Changing a nanobody that binds a PH domain-containing protein

The target is a PH domain-containing protein from Polaribacter, and the sequence shown may be one domain of it.

Target sequence: MQVNIEQTENQIIQKRSLKEVNRWMLDLNEISQECNDIELENLERSNLSKEFSTIVENNRRIQNTLLEYRNVLNNPTECIDLECDLFFYKEHKKYRNLYIEHVDNFKSLKNKMS

Starting nanobody, the first reference, numbered sequentially along the chain: QVQLQESGGGLVQPGGSLRLSCAASGRTLFIYVMGWFRQAPGKGREFVASIIWDDGSTDYTDSVKGRFTISRDNAKNTMYLQMNNLKPEDTATYYCARGVLVSAARYPRFMTHWGQGTQVTVSS

Structure prediction before any mutation:
Amino acid sequence: MQVNIEQTENQIIQKRSLKEVNRWMLDLNEISQECNDIELENLERSNLSKEFSTIVENNRRIQNTLLEYRNVLNNPTECIDLECDLFFYKEHKKYRNLYIEHVDNFKSLKNKMS
Amino acid sequence: QVQLQESGGGLVQPGGSLRLSCAASGRTLFIYVMGWFRQAPGKGREFVASIIWDDGSTDYTDSVKGRFTISRDNAKNTMYLQMNNLKPEDTATYYCARGVLVSAARYPRFMTHWGQGTQVTVSS
């Protein structure tokens, strides 16, 4: 009974986390495309070239990190106990905060250019 | 594609010192942890030390505190383990590892990439 209950809860938590990560990856791809469309002239006129370069680099590094994290989430046979649930909960919250902060930084950059 | 390569192992007398290196190549991550694990004959891999790459925070197993120091060189993408006052019980194959679950750095099962290992033998 308890083993079956823990397996079900673990599967639900991991599936929810995976859906969220997949959404973040789509959003980061969109940010990458938007970055490709930003005019260098506008960046220089607004004195934002360094901030833009940092955001582009961070976007790529975050994509790489989330890809590895997603691979860990897709391997449920290595995460079948309560200890694993606690670590994933803590790590997922860190990634959510990282993602939110990065998206906010990108929105702030765009506001400064308008 | 991530590759981890250890170096610096060898044979040393009790009380001696060695410095291990782990050179990493491949994609740059935003948040990750690197660590050292060791495996003595007939035993599982056990945690030795870790460093969170972004902020430099370190962690050590109790038996090596005060004797071992983990460090990193961001420019060379290389992690180091300075091992001082070595004891026979430190004899093991030492592995470097990398993972994205920085809160779980003590547990080998959460590391996603491993080096091939370097032998450290402490013998009189």
């Amino acid at each position: 009974m308890q083993v079956n209950i823990e397996q079900t809860e673990n599967q639900i938590i991991q599936k929810r986390s995976l859906k969220e990560v997949n959404r973040w990856m789509l959003d980061l791809n969109e940010i990458s495309q938007e970055c490709n469309d930003i005019e260098l002239e506008n960046l220089e006129r607004s004195n934002l070239s360094k901030e833009f370069s940092t955001i582009v680099e961070n976007n790529r590094r975050i994509q790489n990190t989330l890809l590895e994290y997603r691979n860990v989430l897709n391997n449920p046979t290595e995460c079948i106990d309560l200890e694993c649930d606690l670590f994933f909960y803590k790590e997922h919250k860190k990634y959510r905060n990282l993602y939110i902060e990065h998206v906010d930084n990108f929105k702030s950059l765009k506001n400064k250019m308008s | 594609q991530v590759q981890l390569q250890e170096s610096g192992g060898g044979l040393v007398q009790p009380g001696g010192s060695l410095r291990l290196s782990c050179a990493a190549s491949g994609r740059t991550l935003f948040i990750y942890v690197m660590g050292w694990f060791r495996q003595a004959p007939g035993k599982g891999r056990e945690f030795v030390a870790s460093i969170i790459w972004d902020d430099g925070s370190t962690d050590y197993t109790d038996s090596v505190k005060g004797r071992f120091t983990i460090s990193r060189d961001n420019a060379k993408n290389t992690m180091y383990l300075q091992m001082n006052n070595l004891k026979p019980e430190d004899t093991a194959t030492y592995y470097c590892a990398r993972g994205v679950l920085v809160s779980a750095a003590r547990y080998p099962r959460f590391m996603t990439h491993w080096g091939q290992g370097t032998q450290v033998t402490v013998s009189s």

Structures and outcomes alike are computed here: a prediction model's view of the interface, not a laboratory assay, decides how each design fares.

Problem: Two changes are made together, Thr28Trp + Arg109Lys. The first is in the binder's CDR1 loop, the second in CDR3. How does the design compare with the reference?

Solution: This design comes out behind in the prediction, so the reference stays. Yet the contacts hardly move. Thr28 packs against the target's Arg61 and its backbone hydrogen-bonds to the target's Asn64, and Trp28 does both as well. At 109, Arg and Lys alike only graze the target's Glu78. The contacts don't explain the loss, and nothing here tells us which change carries it.

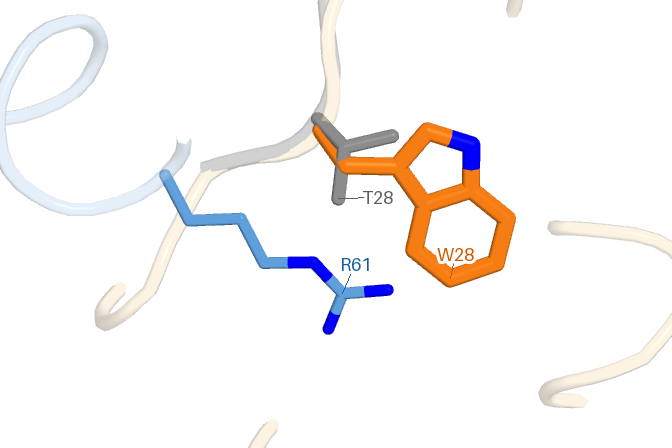
Thr28Trp beside the target's Arg61, with the old side chain in gray, the new one in orange and the target in blue. In every panel, a dashed line is a polar contact in that particular model; the text follows the consensus of the predictions, so the two can differ.

Problem: Leu101 lies in the middle of CDR3. What follows from Leu101Asn, a swap of a greasy side chain for a polar one of similar size?

Solution: The change is predicted to destabilize the complex severely, and the reference is kept. Leu101 packs among the target's Tyr69, Val72, Phe88 and Glu91, a mostly hydrophobic setting. For Asn101 the model finds no placement it can trust. A likely reason is polarity: an amide gains little from greasy neighbors and gives up water to sit beside them.

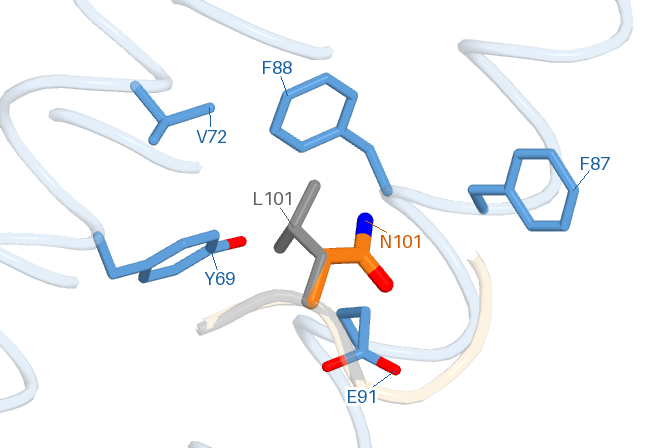
Leu101Asn laid onto the reference's pose, with the target's Tyr69, Val72, Phe87, Phe88 and Glu91.

Problem: Phe30 is in CDR1. What does Phe30Lys do, putting a charged chain where an aromatic ring was?

Solution: It is expected to hurt badly, and the reference does not change. The ring of Phe30 packs on the target's Asn58, Arg61, Ile62 and Leu98, while the residue's backbone hydrogen-bonds to the target's Thr65. With Lys30 no reliable pose emerges. Charge probably matters here, since lysine is positive and so is the neighboring Arg61 of the target.

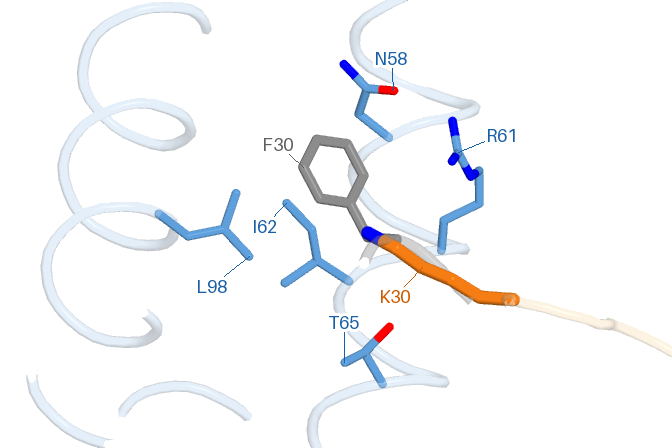
Phe30Lys laid onto the reference's pose, with the target's Asn58, Arg61, Ile62, Thr65 and Leu98.

Problem: Now two CDR3 positions change at once, Ser103Thr + Phe110Gly. Does the reference tolerate the pair?

Solution: The predicted effect is strongly negative, so this design is dropped. In the reference, Ser103 packs on the target's Glu91 and hydrogen-bonds to it through both side chain and backbone. Phe110 packs on the target's Cys84, Phe87 and Phe88. Neither replacement is placed with confidence. Gly110 has no side chain to fill the space of a phenyl ring, which may be part of the trouble, but the pair can't be divided on this evidence.

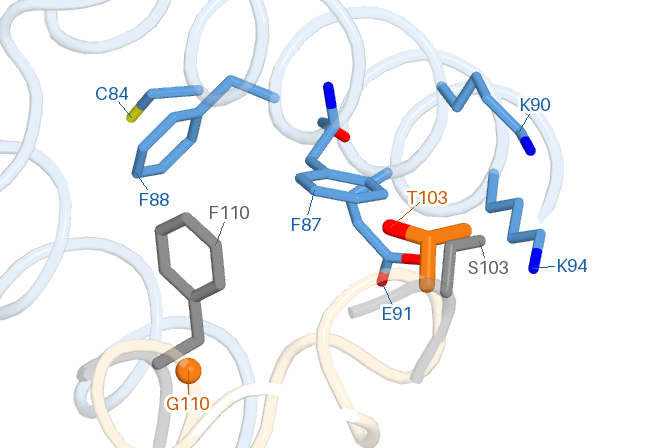
Ser103Thr + Phe110Gly laid onto the reference's pose, with the target's Cys84, Phe87, Phe88, Lys90, Glu91 and Lys94.

Problem: Position 30 comes up again, this time with 103: Phe30Thr + Ser103Val. What becomes of the complex?

Solution: The pair is predicted to diminish binding by a large margin, and the reference stands. Phe30 brings its packing on the target's Asn58, Arg61, Ile62 and Leu98, and Ser103 its hydrogen bonds to the target's Glu91. The model has no dependable pose for either new residue. Thr30 is much smaller than Phe and Val103 has no polar group for Glu91, so either could plausibly contribute. The design doesn't say which does.

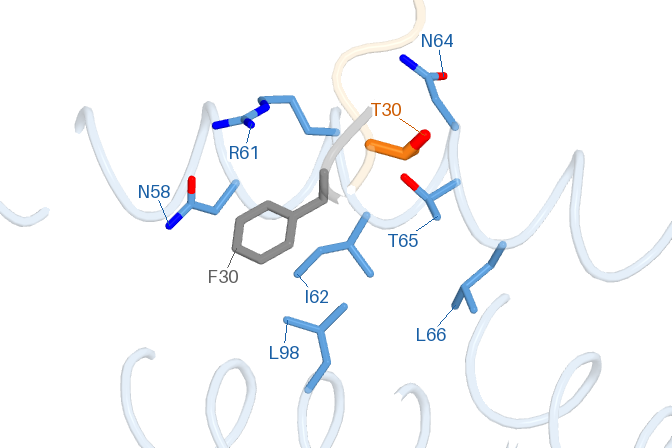
Phe30Thr laid onto the reference's pose, with the target's Asn58, Arg61, Ile62, Asn64, Thr65, Leu66 and Leu98.

Problem: Leu29 is in CDR1 and Arg98 opens CDR3. What happens with Leu29Phe + Arg98Asn?

Solution: This design falls far behind in the prediction, leaving the reference in place. Leu29 packs on the target's Asn64 and Glu68, with a backbone hydrogen bond to the target's Arg61, and Arg98 forms a salt bridge with the same Glu68. Once both are changed, the pose is no longer trustworthy. Asn98 is neutral and cannot make that salt bridge, a probable cost, though Leu29Phe may share the blame.

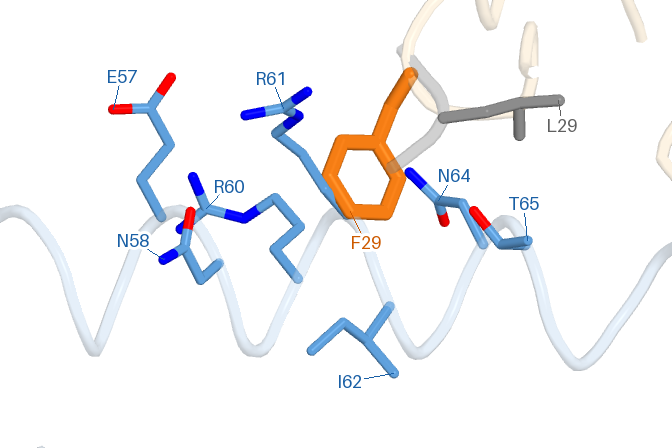
Leu29Phe laid onto the reference's pose, with the target's Glu57, Asn58, Arg60, Arg61, Ile62, Asn64 and Thr65.

Problem: Suppose position 30 keeps its aromatic ring and only gains a hydroxyl, Phe30Tyr. Does that matter?

Solution: The predicted effect is close to nil, and the reference is retained. Tyr30 repeats every contact of Phe30: packing on the target's Asn58, Arg61, Ile62 and Leu98, plus the backbone hydrogen bond to Thr65. The shared ring probably accounts for the tie, with the added hydroxyl finding no new partner.

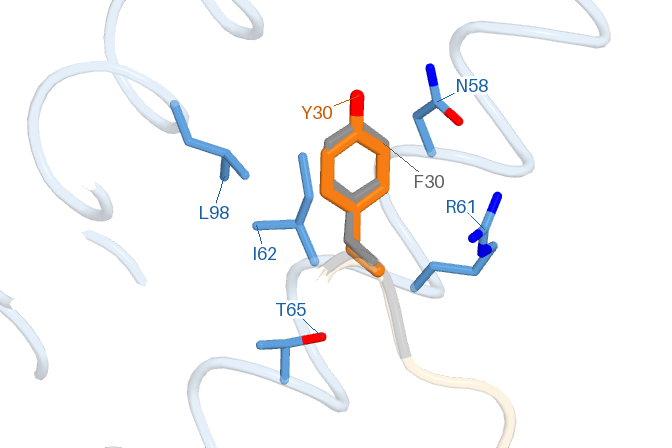
Phe30Tyr with the target's Asn58, Arg61, Ile62, Thr65 and Leu98.

Problem: Thr28Gln + Ser103His changes one residue in CDR1 and one in CDR3. Where does this design land?

Solution: It is predicted to stabilize the complex, and it becomes the new reference. Gln28 holds what Thr28 held, packing on the target's Arg61 and a backbone hydrogen bond to Asn64. His103 keeps both hydrogen bonds to the target's Glu91 and adds packing on Phe87. The larger, aromatic histidine offers more surface than serine while staying polar, which may be the source of the gain. Since the changes arrive together, Gln28 can't be ruled out as a contributor.

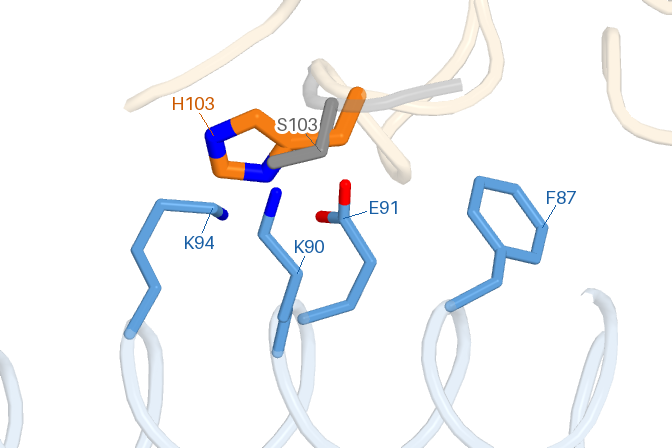
Ser103His with the target's Phe87, Lys90, Glu91 and Lys94.

Problem: Phe110 sits late in CDR3. What if it gives up its ring but stays hydrophobic, as Phe110Ile?

Solution: The change is expected to hurt, and the reference is unchanged. In the present reference Phe110 packs on the target's Thr77 and Phe88, and Ile110 has no lasting contact with the target at all. Isoleucine is greasy enough but smaller and not aromatic, so it probably falls short of the surface the ring covers.

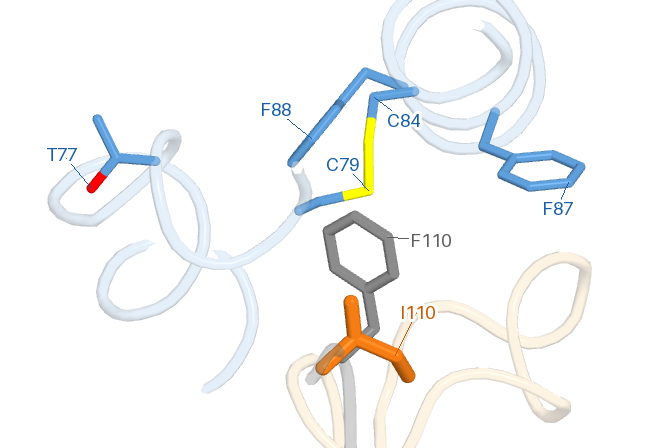
Phe110Ile with the target's Thr77, Cys79, Cys84, Phe87 and Phe88.

Problem: Leu29 is now changed alone, to the smallest residue there is: Leu29Gly. How much does the CDR1 side chain count for?

Solution: A great deal, it seems: the design is predicted to lose heavily, and the reference holds. Leu29 packs on the target's Asn64 and Glu68 and hydrogen-bonds to Arg61 through its backbone. Gly29 yields no believable pose. With no side chain, glycine cannot supply the packing, which is the simplest reading.

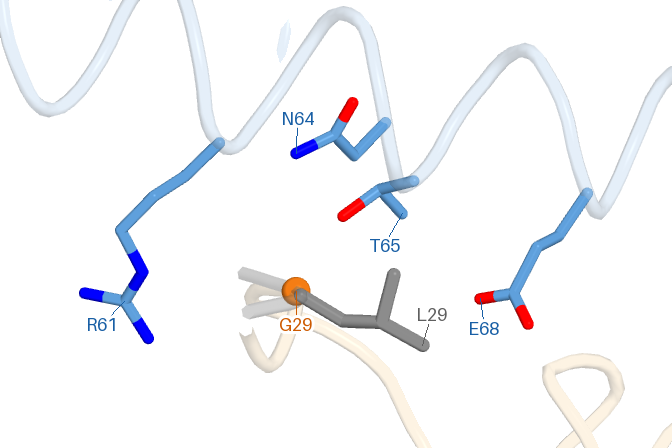
Leu29Gly with the target's Arg61, Asn64, Thr65 and Glu68.

Problem: Two neighbors near the end of CDR3 are trimmed together, Phe110Val + Thr112Ser. What is the result?

Solution: The design ranks behind the reference in the prediction and is not carried forward. Val110 loses the packing Phe110 has on the target's Thr77 and Phe88. Ser112 no longer makes the hydrogen bond that Thr112 makes to the target's Glu68, and merely brushes Glu68 and Val72. The smaller size of Val110 likely plays a part, as both contacts of the ring vanish, but how the loss divides between the two changes stays open.

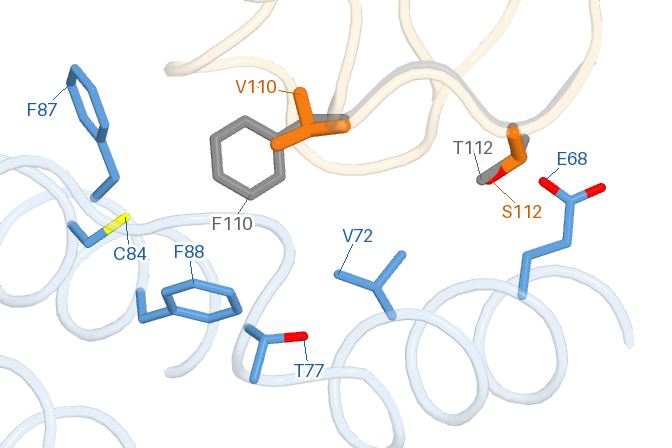
Phe110Val + Thr112Ser with the target's Glu68, Val72, Thr77, Cys84, Phe87 and Phe88.

Problem: Consider the opposite direction in size, with two larger aromatics at once: Leu29Phe + Phe110Trp. Can the interface hold them?

Solution: Binding is predicted to suffer greatly, and the reference remains. Leu29 gives up its packing on the target's Asn64 and Glu68, and Phe110 its packing on Thr77 and Phe88, with no secure pose to replace them. Both newcomers are bulkier than the residues they replace, so crowding is possible at either site. Which one matters more is unknown.

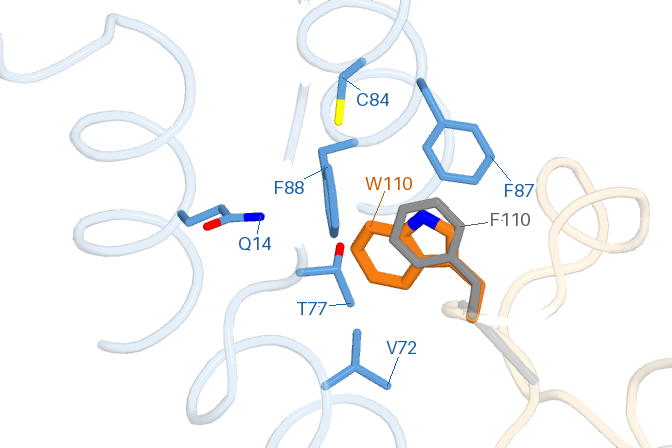
Phe110Trp laid onto the reference's pose, with the target's Gln14, Val72, Thr77, Cys84, Phe87 and Phe88.

Problem: Arg27 stands at the start of CDR1. What does Arg27Tyr bring, trading a positive charge for an aromatic ring with a hydroxyl?

Solution: The change is predicted to boost binding, and this design is the new reference. Arg27 packs only on the target's Asn64. Tyr27 keeps that, packs on Glu68 too, and forms a hydrogen bond with Glu68. Nearby, the binder's Leu29 and Val100 both pick up packing on the target's Thr65. Tyrosine's mix of ring and polar hydroxyl probably suits this spot, where it can pack and hydrogen-bond at once.

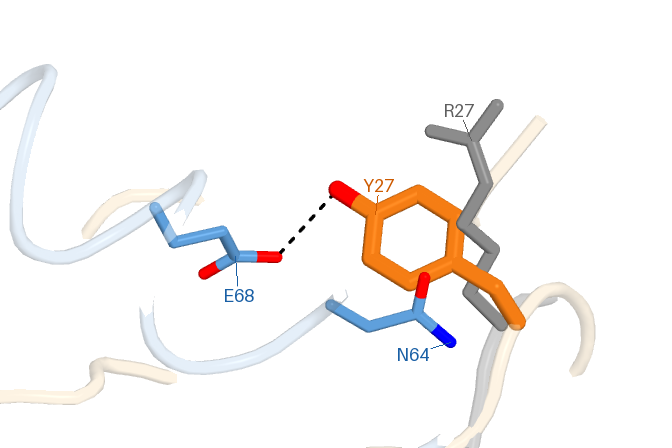
Arg27Tyr with the target's Asn64 and Glu68.

Problem: Back to position 30, in the new reference. Does Phe30Ile, hydrophobic but not aromatic, make a difference?

Solution: Almost none is predicted, so the reference is kept. Ile30 still packs on the target's Arg61, Ile62 and Leu98 and retains the backbone hydrogen bond to Thr65. It drops Asn58 and picks up packing on Thr65. A bulky greasy side chain seems to be enough here, with or without a ring.

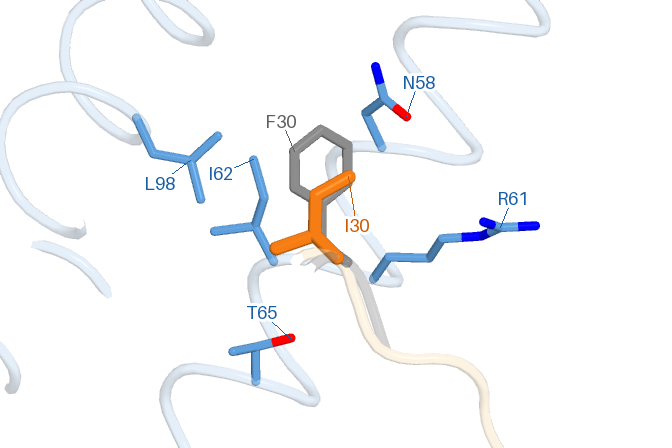
Phe30Ile with the target's Asn58, Arg61, Ile62, Thr65 and Leu98.

Problem: Leu29Phe + Val102Ala enlarges a CDR1 side chain and shrinks one in CDR3. How does the reference take it?

Solution: It is predicted to fare far worse, and the reference does not move. Phe29 keeps the packing on the target's Asn64, Thr65 and Glu68 and adds a backbone hydrogen bond to Arg61. Ala102 keeps its backbone hydrogen bond to the target's Glu91 but loses the packing on Lys94, probably because it is smaller. Elsewhere the traffic runs both ways. Binder Tyr27 no longer packs on Glu68, Gln28 loses its backbone hydrogen bond to Asn64 and Val100 its packing on Thr65, while Asp54 gains a salt bridge with the target's Lys94. Contacts alone don't account for so large a drop, nor do they assign it.

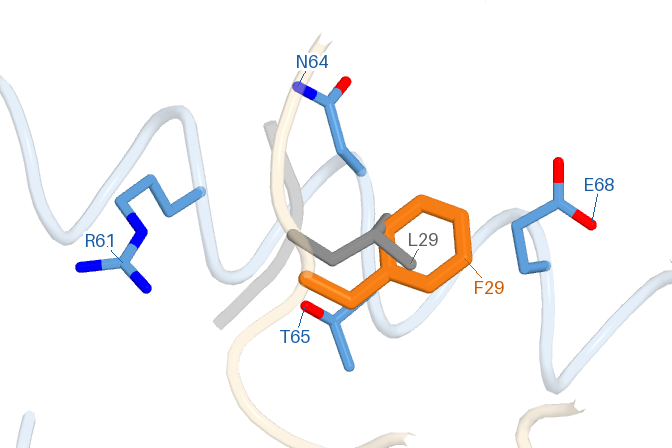
Leu29Phe with the target's Arg61, Asn64, Thr65 and Glu68.

Problem: Position 101 returns with another hydrophobic residue, Leu101Met. What does a longer, more flexible greasy chain do?

Solution: It is expected to help, and the design becomes the new reference. Met101 still packs on the target's Tyr69, Val72, Phe88 and Glu91, though not on Phe87 as Leu101 does. Binder His103 gains packing on the target's Lys90, while Phe110 loses Phe87. The tally is about even, so contacts don't clearly explain the gain. Methionine's flexibility may let it settle well among these neighbors.

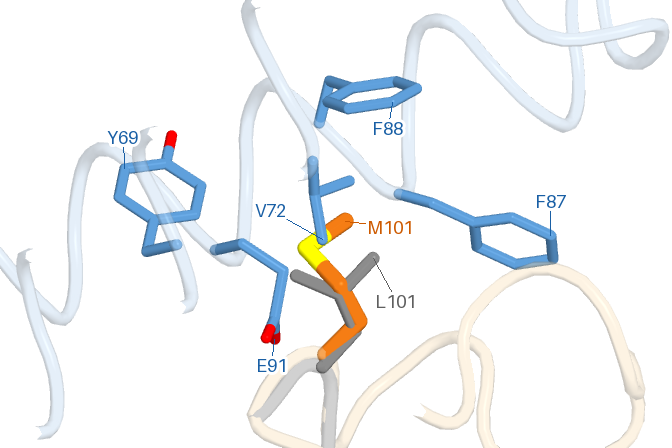
Leu101Met with the target's Tyr69, Val72, Phe87, Phe88 and Glu91.

Problem: With Met101 in place, is Phe30Ile any different from before?

Solution: No, the prediction again calls it roughly even, and the reference stays. Ile30 keeps all the packing of Phe30, on the target's Asn58, Arg61, Ile62 and Leu98, adds Thr65, and preserves the backbone hydrogen bond. Met101 also gains packing on Phe87. These extras bring no predicted benefit, and the likely reason for the tie is that both side chains are large and hydrophobic.

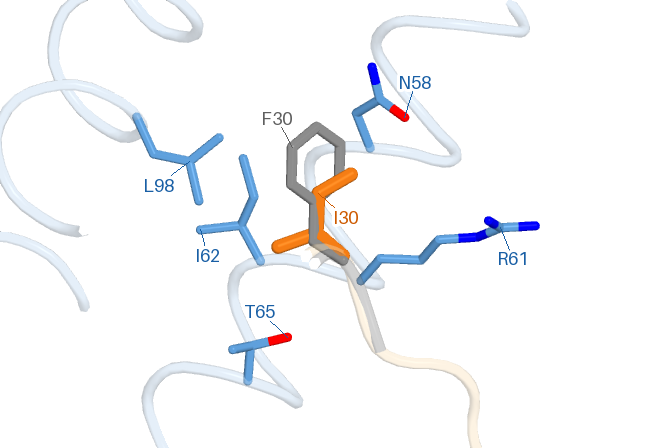
Phe30Ile, in the design with Met101, with the target's Asn58, Arg61, Ile62, Thr65 and Leu98.

Problem: His113, at the end of CDR3, lies near an acidic target residue. What does His113Arg do?

Solution: It leaves the prediction about where it was, and the reference is kept. His113 only just meets the target's Glu68, whereas Arg113 forms a salt bridge with it. Perhaps the new charge adds little because the binder's Arg98 already pairs with Glu68.

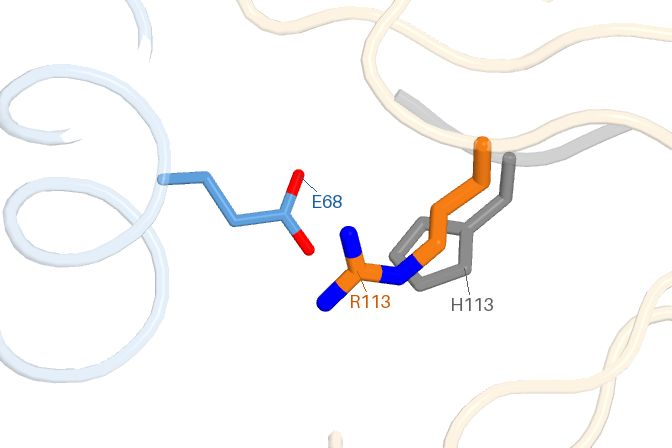
His113Arg with the target's Glu68.

The best design overall is therefore the reference with Met101. It carries Arg27Tyr, Thr28Gln, Leu101Met and Ser103His, and is predicted to be far better than the starting nanobody.

Best design: QVQLQESGGGLVQPGGSLRLSCAASGYQLFIYVMGWFRQAPGKGREFVASIIWDDGSTDYTDSVKGRFTISRDNAKNTMYLQMNNLKPEDTATYYCARGVMVHAARYPRFMTHWGQGTQVTVSS

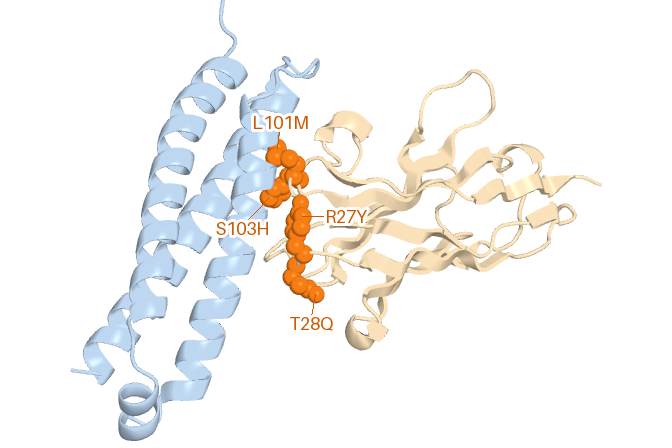
The whole complex, target in pale blue and binder in pale orange, with the side chains that differ from the start as orange spheres.

What does this target want from a binder? The predictions favor a hydrophobic core flanked by polar partners for its acidic residues. At 101, facing the target's Tyr69, Val72 and Phe88, they favor Met, then Leu, and strongly disfavor Asn. At 30, Phe, Tyr and Ile do equally well, so the need is for greasy bulk. Lys fails there, and Thr fails in a pair. At 29, Leu is the safe choice: Gly is poor, and Phe appears only in pairs that do badly. At 110, Phe is preferred to Ile, and the designs with Val, Gly or Trp all lose, though each carries a second change.

Around the target's Glu68, Tyr27 is favored for packing plus a hydrogen bond. Arg98 and Thr112 also bond to Glu68 and seem worth keeping, though each was changed only alongside another residue. One more positive charge, at 113, brings no predicted gain. Facing the target's Glu91, His103 looks favorable, with the caution that it arrives together with Gln28. Finally, the backbones of residues 28, 30, 100, 102 and 103 hydrogen-bond to the target, so the loop shapes deserve protection too. The main things to avoid are polar or charged residues in the greasy pockets and the loss of side-chain bulk at 29 and 110.